The starting design was an antibody Fv modelled against a HEPN domain-containing protein from Prevotellaceae. All structures and binding effects described here came from prediction, not measurement.

Target sequence: MGLTNDERSSLVELRLEKAKRFIAEAEQMLSMGLWDLAANRFYYSCFHAAQALLIHYGLSAHTHAGTLGVFGMNFVKTGKIDKELGAFFSRMEQLRMKADYNCEYDVSNSDVENMLQPAHDFLNSIIKLIKEKQ

Starting design: VH: EVQLVQSGAEVKKPGSSVKVSCKASGGSFSRSVLSWVRQAPGQGLEWMGVIFRLIGRTDYAQKFQGRVTITADESTSTAYMELSSLRSEDTAVYYCARHGGRTRGAYGYYWGQGTLVTVSS VL: NFMLTQPHSVSESPGKTVTISCTRSSGDIKRNIFQWYQQRPGSAPTTVIYRDGERPSGVPDRFSGSIDSSSNSASLTISGLKTEDEADYYCQSGDSNKAIQVFGGGTKLTVL

Predicted starting complex, target first:
């Protein structure tokens, strides 16, 4: 991959802006009682944030499962990202899979409302790590 | 104080289109969620669709898919509903409604006054 | 794809209690919120119950809402009926997986 530093920074910023937008979407959907849509938006926020971090470190993954694996190996297992936030990302991906394949949910409406703070914590932890040069 | 003021009554011929406006005041238009609901004479409420202003997303009831377009203009704080290929069955009062947000005061709608659209030959 | 079914009309005397039902044809009622609207003749609807049982500011506590998982239905209960309660009442619910909303057919309440 022949990205300049400016190109990489632009892609990282684009992904972080998408992550922020998806949290805002989730909050609006919560306000309408659209619990499953909100959970979906929380996952995609985490996904774009994780992709931003991968791009920042010159890593890549092309699937949801691949992104989770590369993220886990390089940032959660190494202690760069709190293990509780890594577990949150993993759980959100499992919920996305269940929703996409019409599997039964085992998460309550109040559980979805409680995803807001961890989604912000996940994004903020990634933003902080990206700002720590090098 | 959210207020929604809709455009005036219209008389249309079958096969034509109508575009109803809904001007919002007294709140953040950019963060608003706006629905369109119609009510035929003597009938109940029928949901048509929604626009999530902040994210630019629209969703329509399947019955109206392909005939309805919901848009918004941030500069004028105005939402629009356009219904094409009008039939006599489309004669109704058309309401715009804004969701109350997450506050405990109202998850429901702030309602416009309604716009009567009459479709007759 | 679901429907909300309400009785077409109910009537009751002032001071009495009425319950208006709203039955969801498919999908778990616990996964989806219900709202209730009052519409007086010639007026736009107003919200009387949100999030299954919450009242907006200004709605009297004689209006209450509840859900019953066993019958997959919601209920609006109005106690101490007053003549000003005479109106059409609509329930509304959605699909938590889609931004799709459905209204019930409406119930005309007559206070005699």
């Amino acid at each position: 991959m022949g990205l300049t530093n400016d190109e990489r920074s632009s892609l990282v910023e684009l992904r972080l802006e998408k992550a922020k937008r998806f949290i805002a979407e989730a909050e609006q959907m919560l306000s309408m009682g659209l619990w499953d849509l909100a959970a979906n938006r929380f996952y995609y926020s985490c996904f774009h944030a994780a992709q931003a971090l991968l791009i920042h470190y010159g890593l890549s993954a092309h699937t949801h499962a691949g992104t989770l694996g590369v993220f886990g190996m390089n940032f959660v297992k190494t202690g760069k990202i709190d293990k509780e936030l890594g577990a949150f990302f993993s759980r959100m991906e499992q919920l996305r899979m269940k929703a996409d394949y019409n599997c039964e949910y085992d998460v309550s409406n109040s559980d979805v409302e409680n995803m807001l703070q961890p989604a912000h914590d996940f994004l903020n932890s990634i933003i902080k790590l990206i700002k720590e040069k090098q | 104080e959210v207020q929604l003021v809709q455009s005036g009554a219209e008389v249309k011929k079958p096969g034509s289109s109508v575009k109803v406006s809904c001007k919002a005041s007294g709140g953040s238009f950019s963060r608003s969620v706006l629905s369109w609901v119609r009510q035929a004479p003597g009938q109940g409420l029928e949901w048509m669709g929604v626009i999530f202003r902040l994210i630019g997303r629209t969703d329509y009831a399947q019955k109206f898919q392909g005939r309805v377009t919901i848009t918004a203009d941030e500069s004028t704080s105005t939402a629009y509903m356009e219904l094409s290929s009008l039939r006599s069955e489309d004669t109704a009062v058309y309401y715009c409604a804004r969701h109350g947000g997450r506050t405990r005061g109202a998850y429901g709608y702030y309602w416009g006054q309604g716009t009567l659209v009459t479709v007759s030959s | 794809n679901f429907m909300l079914t309400q009785p077409h009309s109910v009537s009751e005397s002032p001071g009495k209690t009425v319950t208006i039902s709203c039955t969801r044809s498919s999908g778990d009622i616990k996964r989806n919120i219900f709202q209730w609207y009052q519409q007086r003749p010639g007026s736009a609807p107003t919200t009387v119950i949100y999030r299954d049982g919450e009242r907006p500011s200004g709605v009297p506590d004689r209006f209450s809402g509840s859900i019953d998982s066993s019958s997959n239905s919601a209920s609006l209960t109005i106690s101490g009926l007053k003549t000003e309660d005479e109106a059409d009442y609509y329930c509304q619910s959605g699909d938590s997986n889609k931004a799709i909303q459905v209204f019930g057919g409406g119930t005309k309440l007559t206070v005699l």

H: and L: mark the binder's heavy and light chains, unprefixed residues belong to the target, and numbering is sequential along each chain.

The heavy chain lay along the target helix spanning Arg21 to Met32, with H:Val33, H:Phe52, H:His99 and H:Tyr107 gathered around Met32. The light chain covered the following turn and Asp36, and reached across to Val107, Asn109 and Glu113, mostly through polar contacts. This design was the first baseline, and a variant replaced the baseline only by improving on it.

## Variant 1: H:Arg102

The binder with H:arginine 102 to tyrosine was predicted to be comparable to the baseline. In CDR-H3, the arginine had rested against Ser31, whereas the tyrosine lay against Leu30 and Leu116, and L:Gln101 now touched Met32. An aromatic ring suits leucine neighbours, but the exchange brought no net gain.

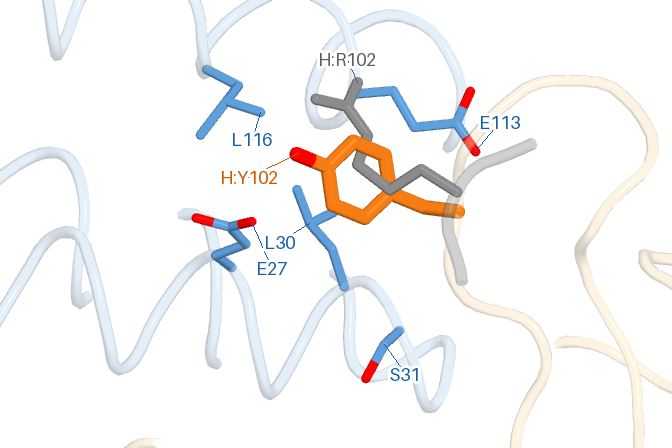
H:arginine 102 to tyrosine near Leu30, Ser31 and Leu116, with the old binder overlaid on the new pose (old side chain gray, new orange, target residues blue). Throughout, dashed lines are the polar contacts of just the one model drawn; a bond that most other predictions lack is treated as absent in the text.

## Variant 2: H:Tyr107 and L:Arg31

When H:tyrosine 107 to lysine and L:arginine 31 to tyrosine were modelled together, the complex was greatly destabilized. H:Tyr107 had covered Ser31 and Met32 and hydrogen-bonded to the Ser31 backbone. L:Arg31 had formed a salt bridge with Asp36 and hydrogen bonds to Asn109 and the Val107 backbone. The variant could not be placed reliably, and the pairing left each substitution's share of the loss unknown.

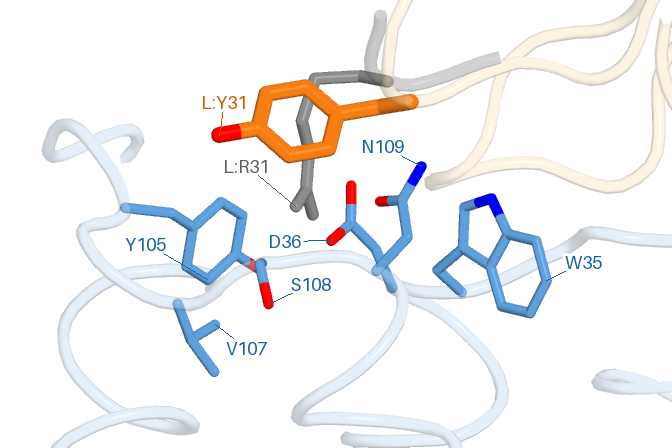
L:arginine 31 to tyrosine, overlaid on the baseline pose near Asp36, Val107 and Asn109.

## Variant 3: H:Leu54

Built from the baseline, the H:leucine 54 to glycine variant was predicted to bind neither more strongly nor more weakly. The CDR-H2 leucine had touched Ala24 and Gln28, while glycine made no lasting contact. The H:Tyr107 contact with Met32 and the L:Arg51 salt bridge with Glu113 also disappeared. The leucine side chain therefore seemed dispensable.

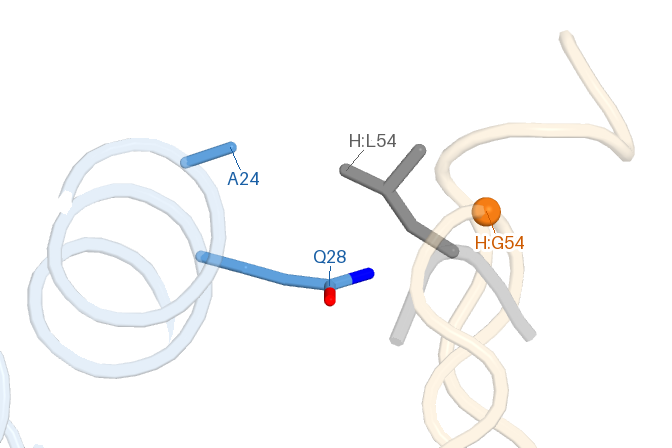
H:leucine 54 to glycine beside Ala24 and Gln28.

## Variant 4: L:Arg31

Set against the baseline, the L:arginine 31 to methionine variant bound far more weakly in the prediction. Methionine kept a long, flexible side chain in CDR-L1 but lacked the charged, hydrogen-bonding tip that had served the pocket of Asp36, Val107 and Asn109. No dependable binding mode emerged, suggesting that length alone was insufficient.

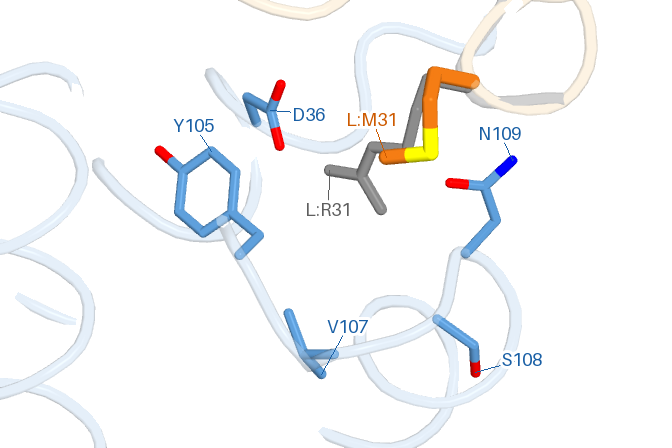
L:arginine 31 to methionine, overlaid on the baseline pose near Asp36, Val107 and Asn109.

## Variant 5: L:Arg31

With L:arginine 31 to glutamate, the binder was expected to bind worse than the baseline. Its placement was uncertain, but glutamate would bring a negative charge toward Asp36 and could not donate arginine's hydrogen bonds. Since neutral methionine had fared worse still, the loss of arginine's interactions was a likelier common cause than repulsion.

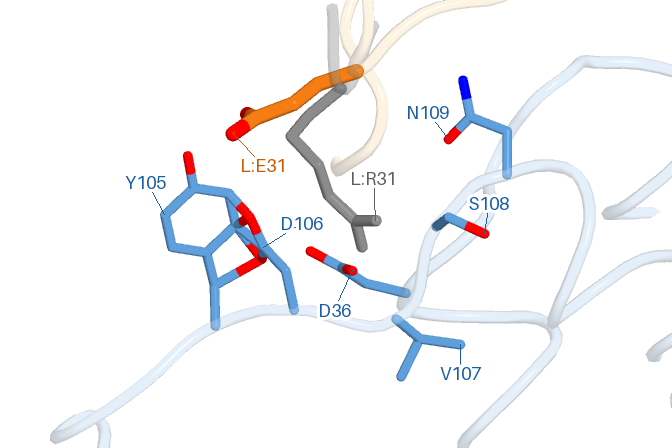
L:arginine 31 to glutamate near Asp36, Asp106, Val107 and Asn109.

## Variant 6: H:Val33 and H:Gly56

Versus the baseline, H:valine 33 to phenylalanine with H:glycine 56 to proline gave far worse predicted binding. The CDR-H1 valine had sat against Met32, while the CDR-H2 glycine had no consistent contact. Phenylalanine may have crowded Met32, or proline may have strained its loop. With two changes and no trustworthy pose, the cause stayed open.

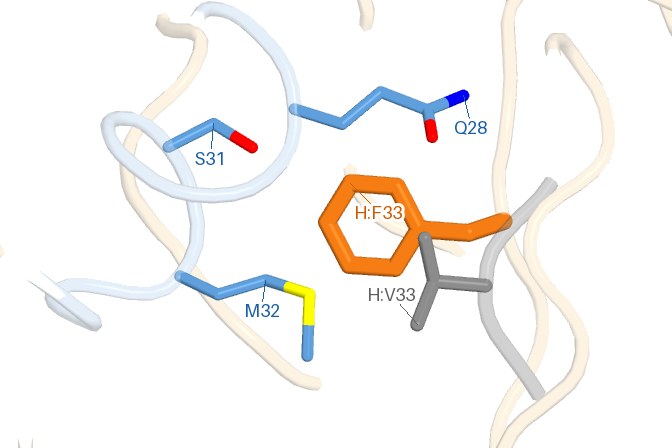
H:valine 33 to phenylalanine near Gln28, Ser31 and Met32.

## Variant 7: L:Arg51 and L:Ser96

The binder with L:arginine 51 to isoleucine and L:serine 96 to lysine was computed to be on a par with the baseline. In CDR-L2, isoleucine traded the Glu113 salt bridge for packing against Met32, Gly33 and Trp35. In CDR-L3, lysine kept the backbone bonds to Asp36 and Leu37, lost serine's additional hydrogen bond to Asp36, and reached Trp35 and Asn109. Among other shifts, L:Arg31 switched its salt bridge from Asp36 to Glu104. Gains and losses may have cancelled.

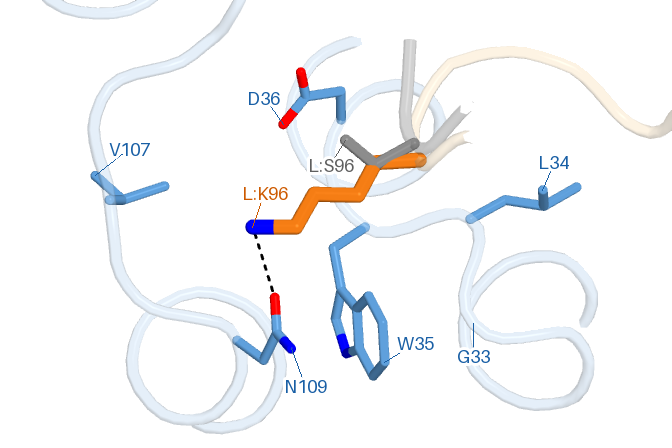
L:serine 96 to lysine near Trp35, Asp36 and Asn109.

## Variant 8: H:Tyr107 and L:Ser96

Modelling H:tyrosine 107 to aspartate with L:serine 96 to leucine destabilized the complex relative to the baseline. The first removed the ring lying over Ser31 and Met32, and the second replaced a hydroxyl beside Asp36 with hydrocarbon. Either mismatch could have contributed, but the pose was too uncertain to tell.

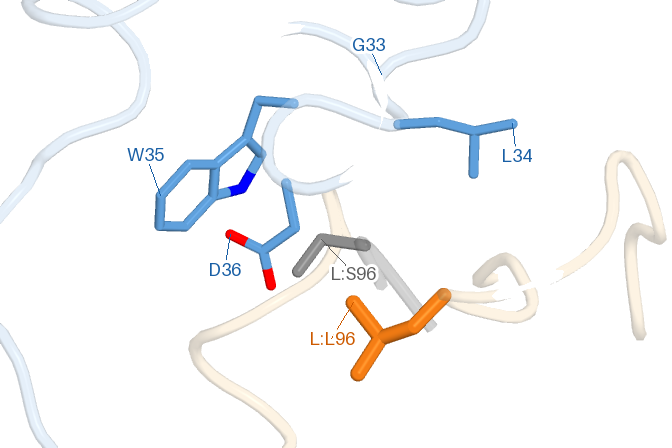
L:serine 96 to leucine near Leu34, Trp35 and Asp36.

## Variant 9: H:Ser32

The H:serine 32 to asparagine variant, built from the same baseline, was neither stronger nor weaker in predicted binding. Both small polar residues only grazed Gln28, so this CDR-H1 position probably contributed little. The starting design remained the baseline.

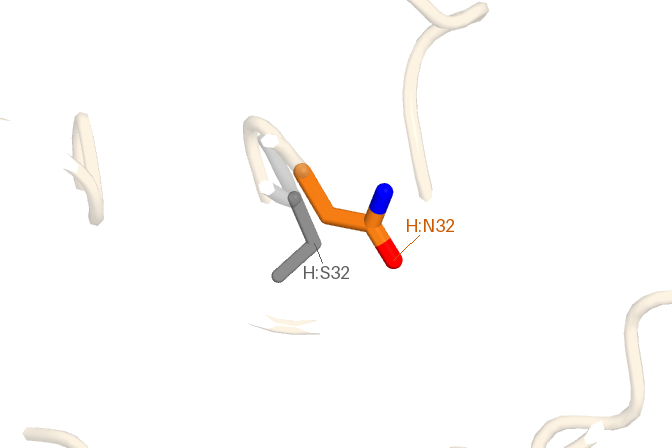
H:serine 32 to asparagine, with the old binder overlaid on the new pose and no target residue close enough to show.

## Variant 10: H:Ile55

Compared with the baseline, the H:isoleucine 55 to phenylalanine variant was predicted to bind more tightly. Isoleucine had touched Glu25, whereas phenylalanine spanned Glu25 and Met29, taking over the latter from H:Arg57. The backbone hydrogen bond to Arg21 passed from this position to H:Leu54, and L:Arg51 exchanged its Glu113 salt bridge for a bond to the Ser31 backbone. The broad ring probably covered the helix face more fully. This variant became the baseline.

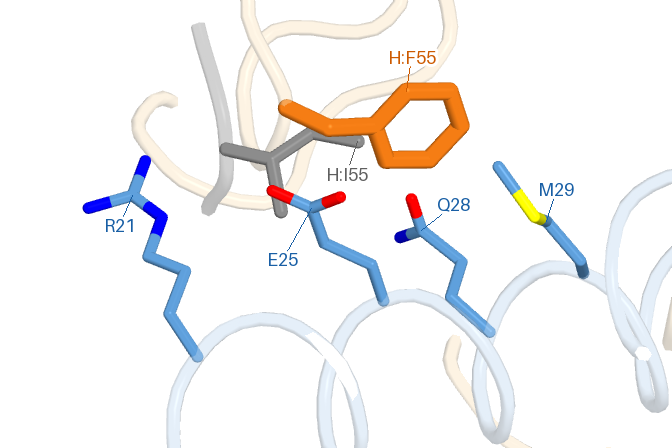
H:isoleucine 55 to phenylalanine near Arg21, Glu25, Gln28 and Met29.

## Variant 11: H:Tyr107

With H:tyrosine 107 to aspartate alone, binding was expected to be far worse than the new baseline's. The CDR-H3 tyrosine had leaned on Met32, and without it no reliable pose was found. A short, charged side chain was probably a poor partner for nonpolar methionine. Unlike the earlier pairs, this variant isolated the position's importance.

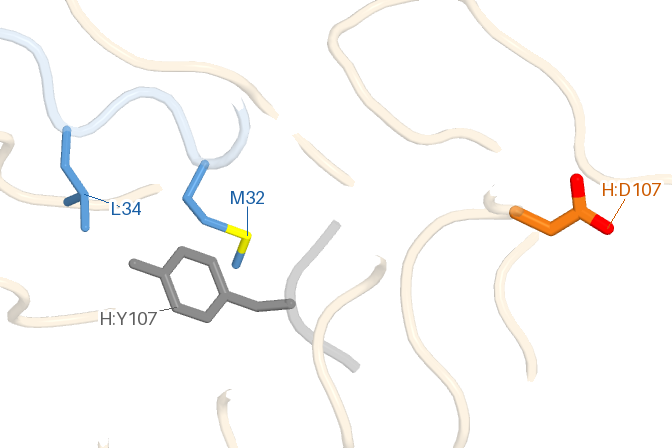
H:tyrosine 107 to aspartate, overlaid on the baseline pose near Met32 and Leu34.

## Variant 12: L:Ala99

Versus the baseline, L:alanine 99 to valine improved predicted binding. Both residues met Leu34 from CDR-L3, but valine's two extra carbons plausibly made a snugger hydrophobic fit. H:Phe55 also gained contact with Gln28. The valine was carried forward alongside H:Phe55.

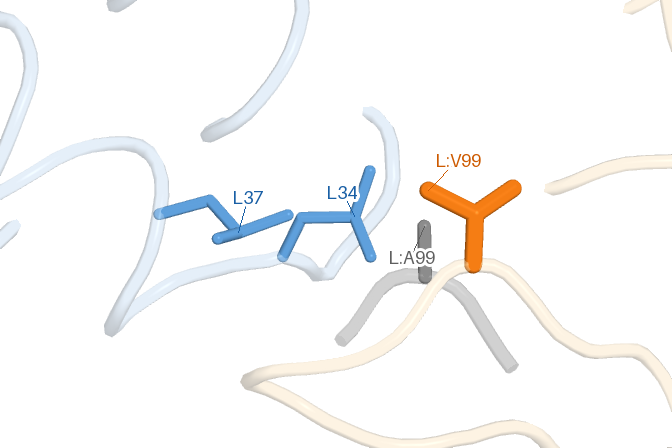
L:alanine 99 to valine beside Leu34 and Leu37.

## Variant 13: L:Ser96 and L:Gln101

The design with L:serine 96 to arginine and L:glutamine 101 to valine was predicted to be a stronger binder than the baseline. Arginine preserved the backbone bonds to Trp35 and Asp36 and replaced serine's other hydrogen bond to Asp36 with a salt bridge. It also hydrogen-bonded to Asn109 and the backbones of Tyr105 and Val107, while L:Arg31 and L:Arg51 gained hydrogen bonds of their own. Neither L:Gln101 nor L:Val101 held a consistent target contact. Arginine thus seemed the likelier contributor, although it was never tested alone. Both substitutions entered the baseline.

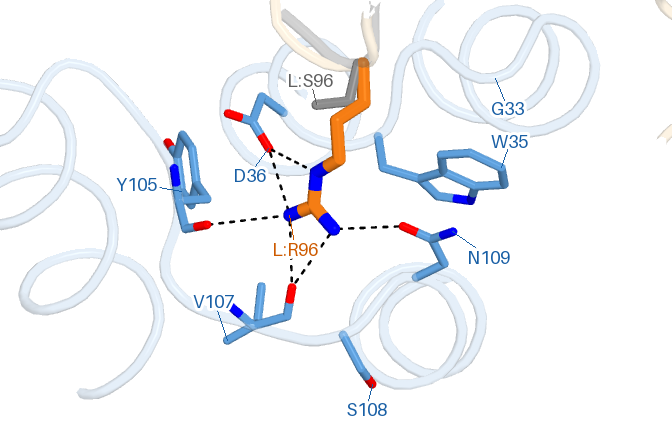
L:serine 96 to arginine near Trp35, Asp36, Tyr105, Val107 and Asn109.

## Variant 14: L:Ile33

When L:isoleucine 33 to asparagine was modelled, the complex was less stable than the baseline's. The CDR-L1 isoleucine had covered Gly33 and Trp35, but asparagine reached only Trp35. The backbone bonds from L:Lys30 and L:Arg31 to Asn109 were lost, as was the H:Tyr107 contact with Met32, and new packing elsewhere did not compensate. The nonpolar side chain probably helped seat its loop, and it was retained.

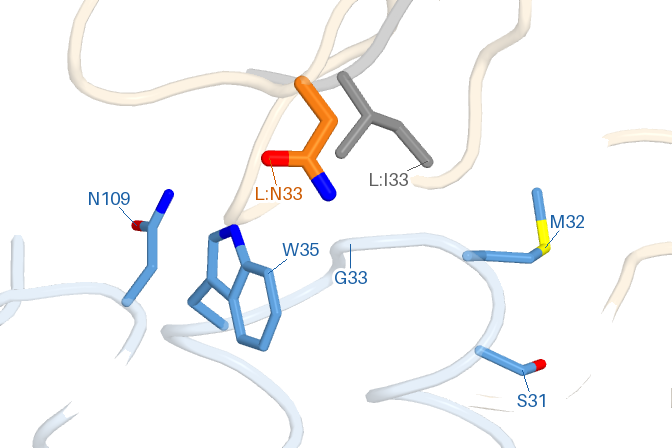
L:isoleucine 33 to asparagine near Gly33, Trp35 and Asn109.

## The final design and its lessons

Variant 13 was the best overall, with far better predicted binding than the start. It carried H:isoleucine 55 to phenylalanine, L:serine 96 to arginine, L:alanine 99 to valine and L:glutamine 101 to valine.

Final design: VH: EVQLVQSGAEVKKPGSSVKVSCKASGGSFSRSVLSWVRQAPGQGLEWMGVIFRLFGRTDYAQKFQGRVTITADESTSTAYMELSSLRSEDTAVYYCARHGGRTRGAYGYYWGQGTLVTVSS VL: NFMLTQPHSVSESPGKTVTISCTRSSGDIKRNIFQWYQQRPGSAPTTVIYRDGERPSGVPDRFSGSIDSSSNSASLTISGLKTEDEADYYCQSGDRNKVIVVFGGGTKLTVL

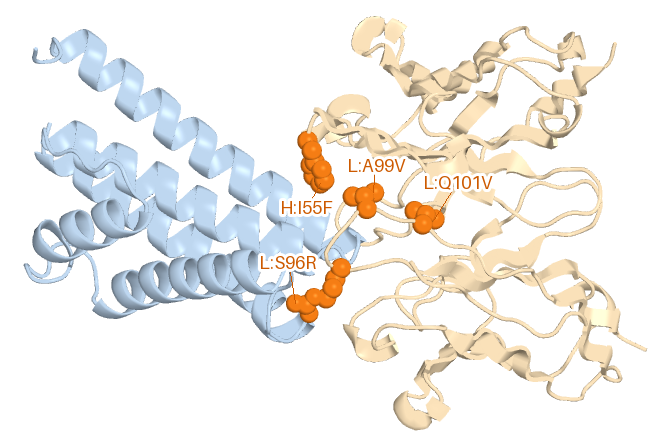
The whole final complex, with the target pale blue, the binder pale orange and side chains changed from the start as orange spheres.

The predictions favored nonpolar cover over the target's helix and turn: aromatic H:Phe55 across Glu25, Gln28 and Met29, aromatic H:Tyr107 on Met32, and branched L:Val99 on Leu34 and L:Ile33 on Gly33 and Trp35. Around Asp36 and the stretch from Glu104 to Asn109, they favored long, positive hydrogen-bond donors, namely L:Arg31 and, in the company of L:Val101, L:Arg96.

The substitutions tried at H:Ser32, H:Leu54 and H:Arg102 made little difference. The predictions argued against replacing L:Arg31, putting an acidic residue in place of H:Tyr107 or a polar one in place of L:Ile33, and combining extra bulk at H:Val33 with proline at H:Gly56.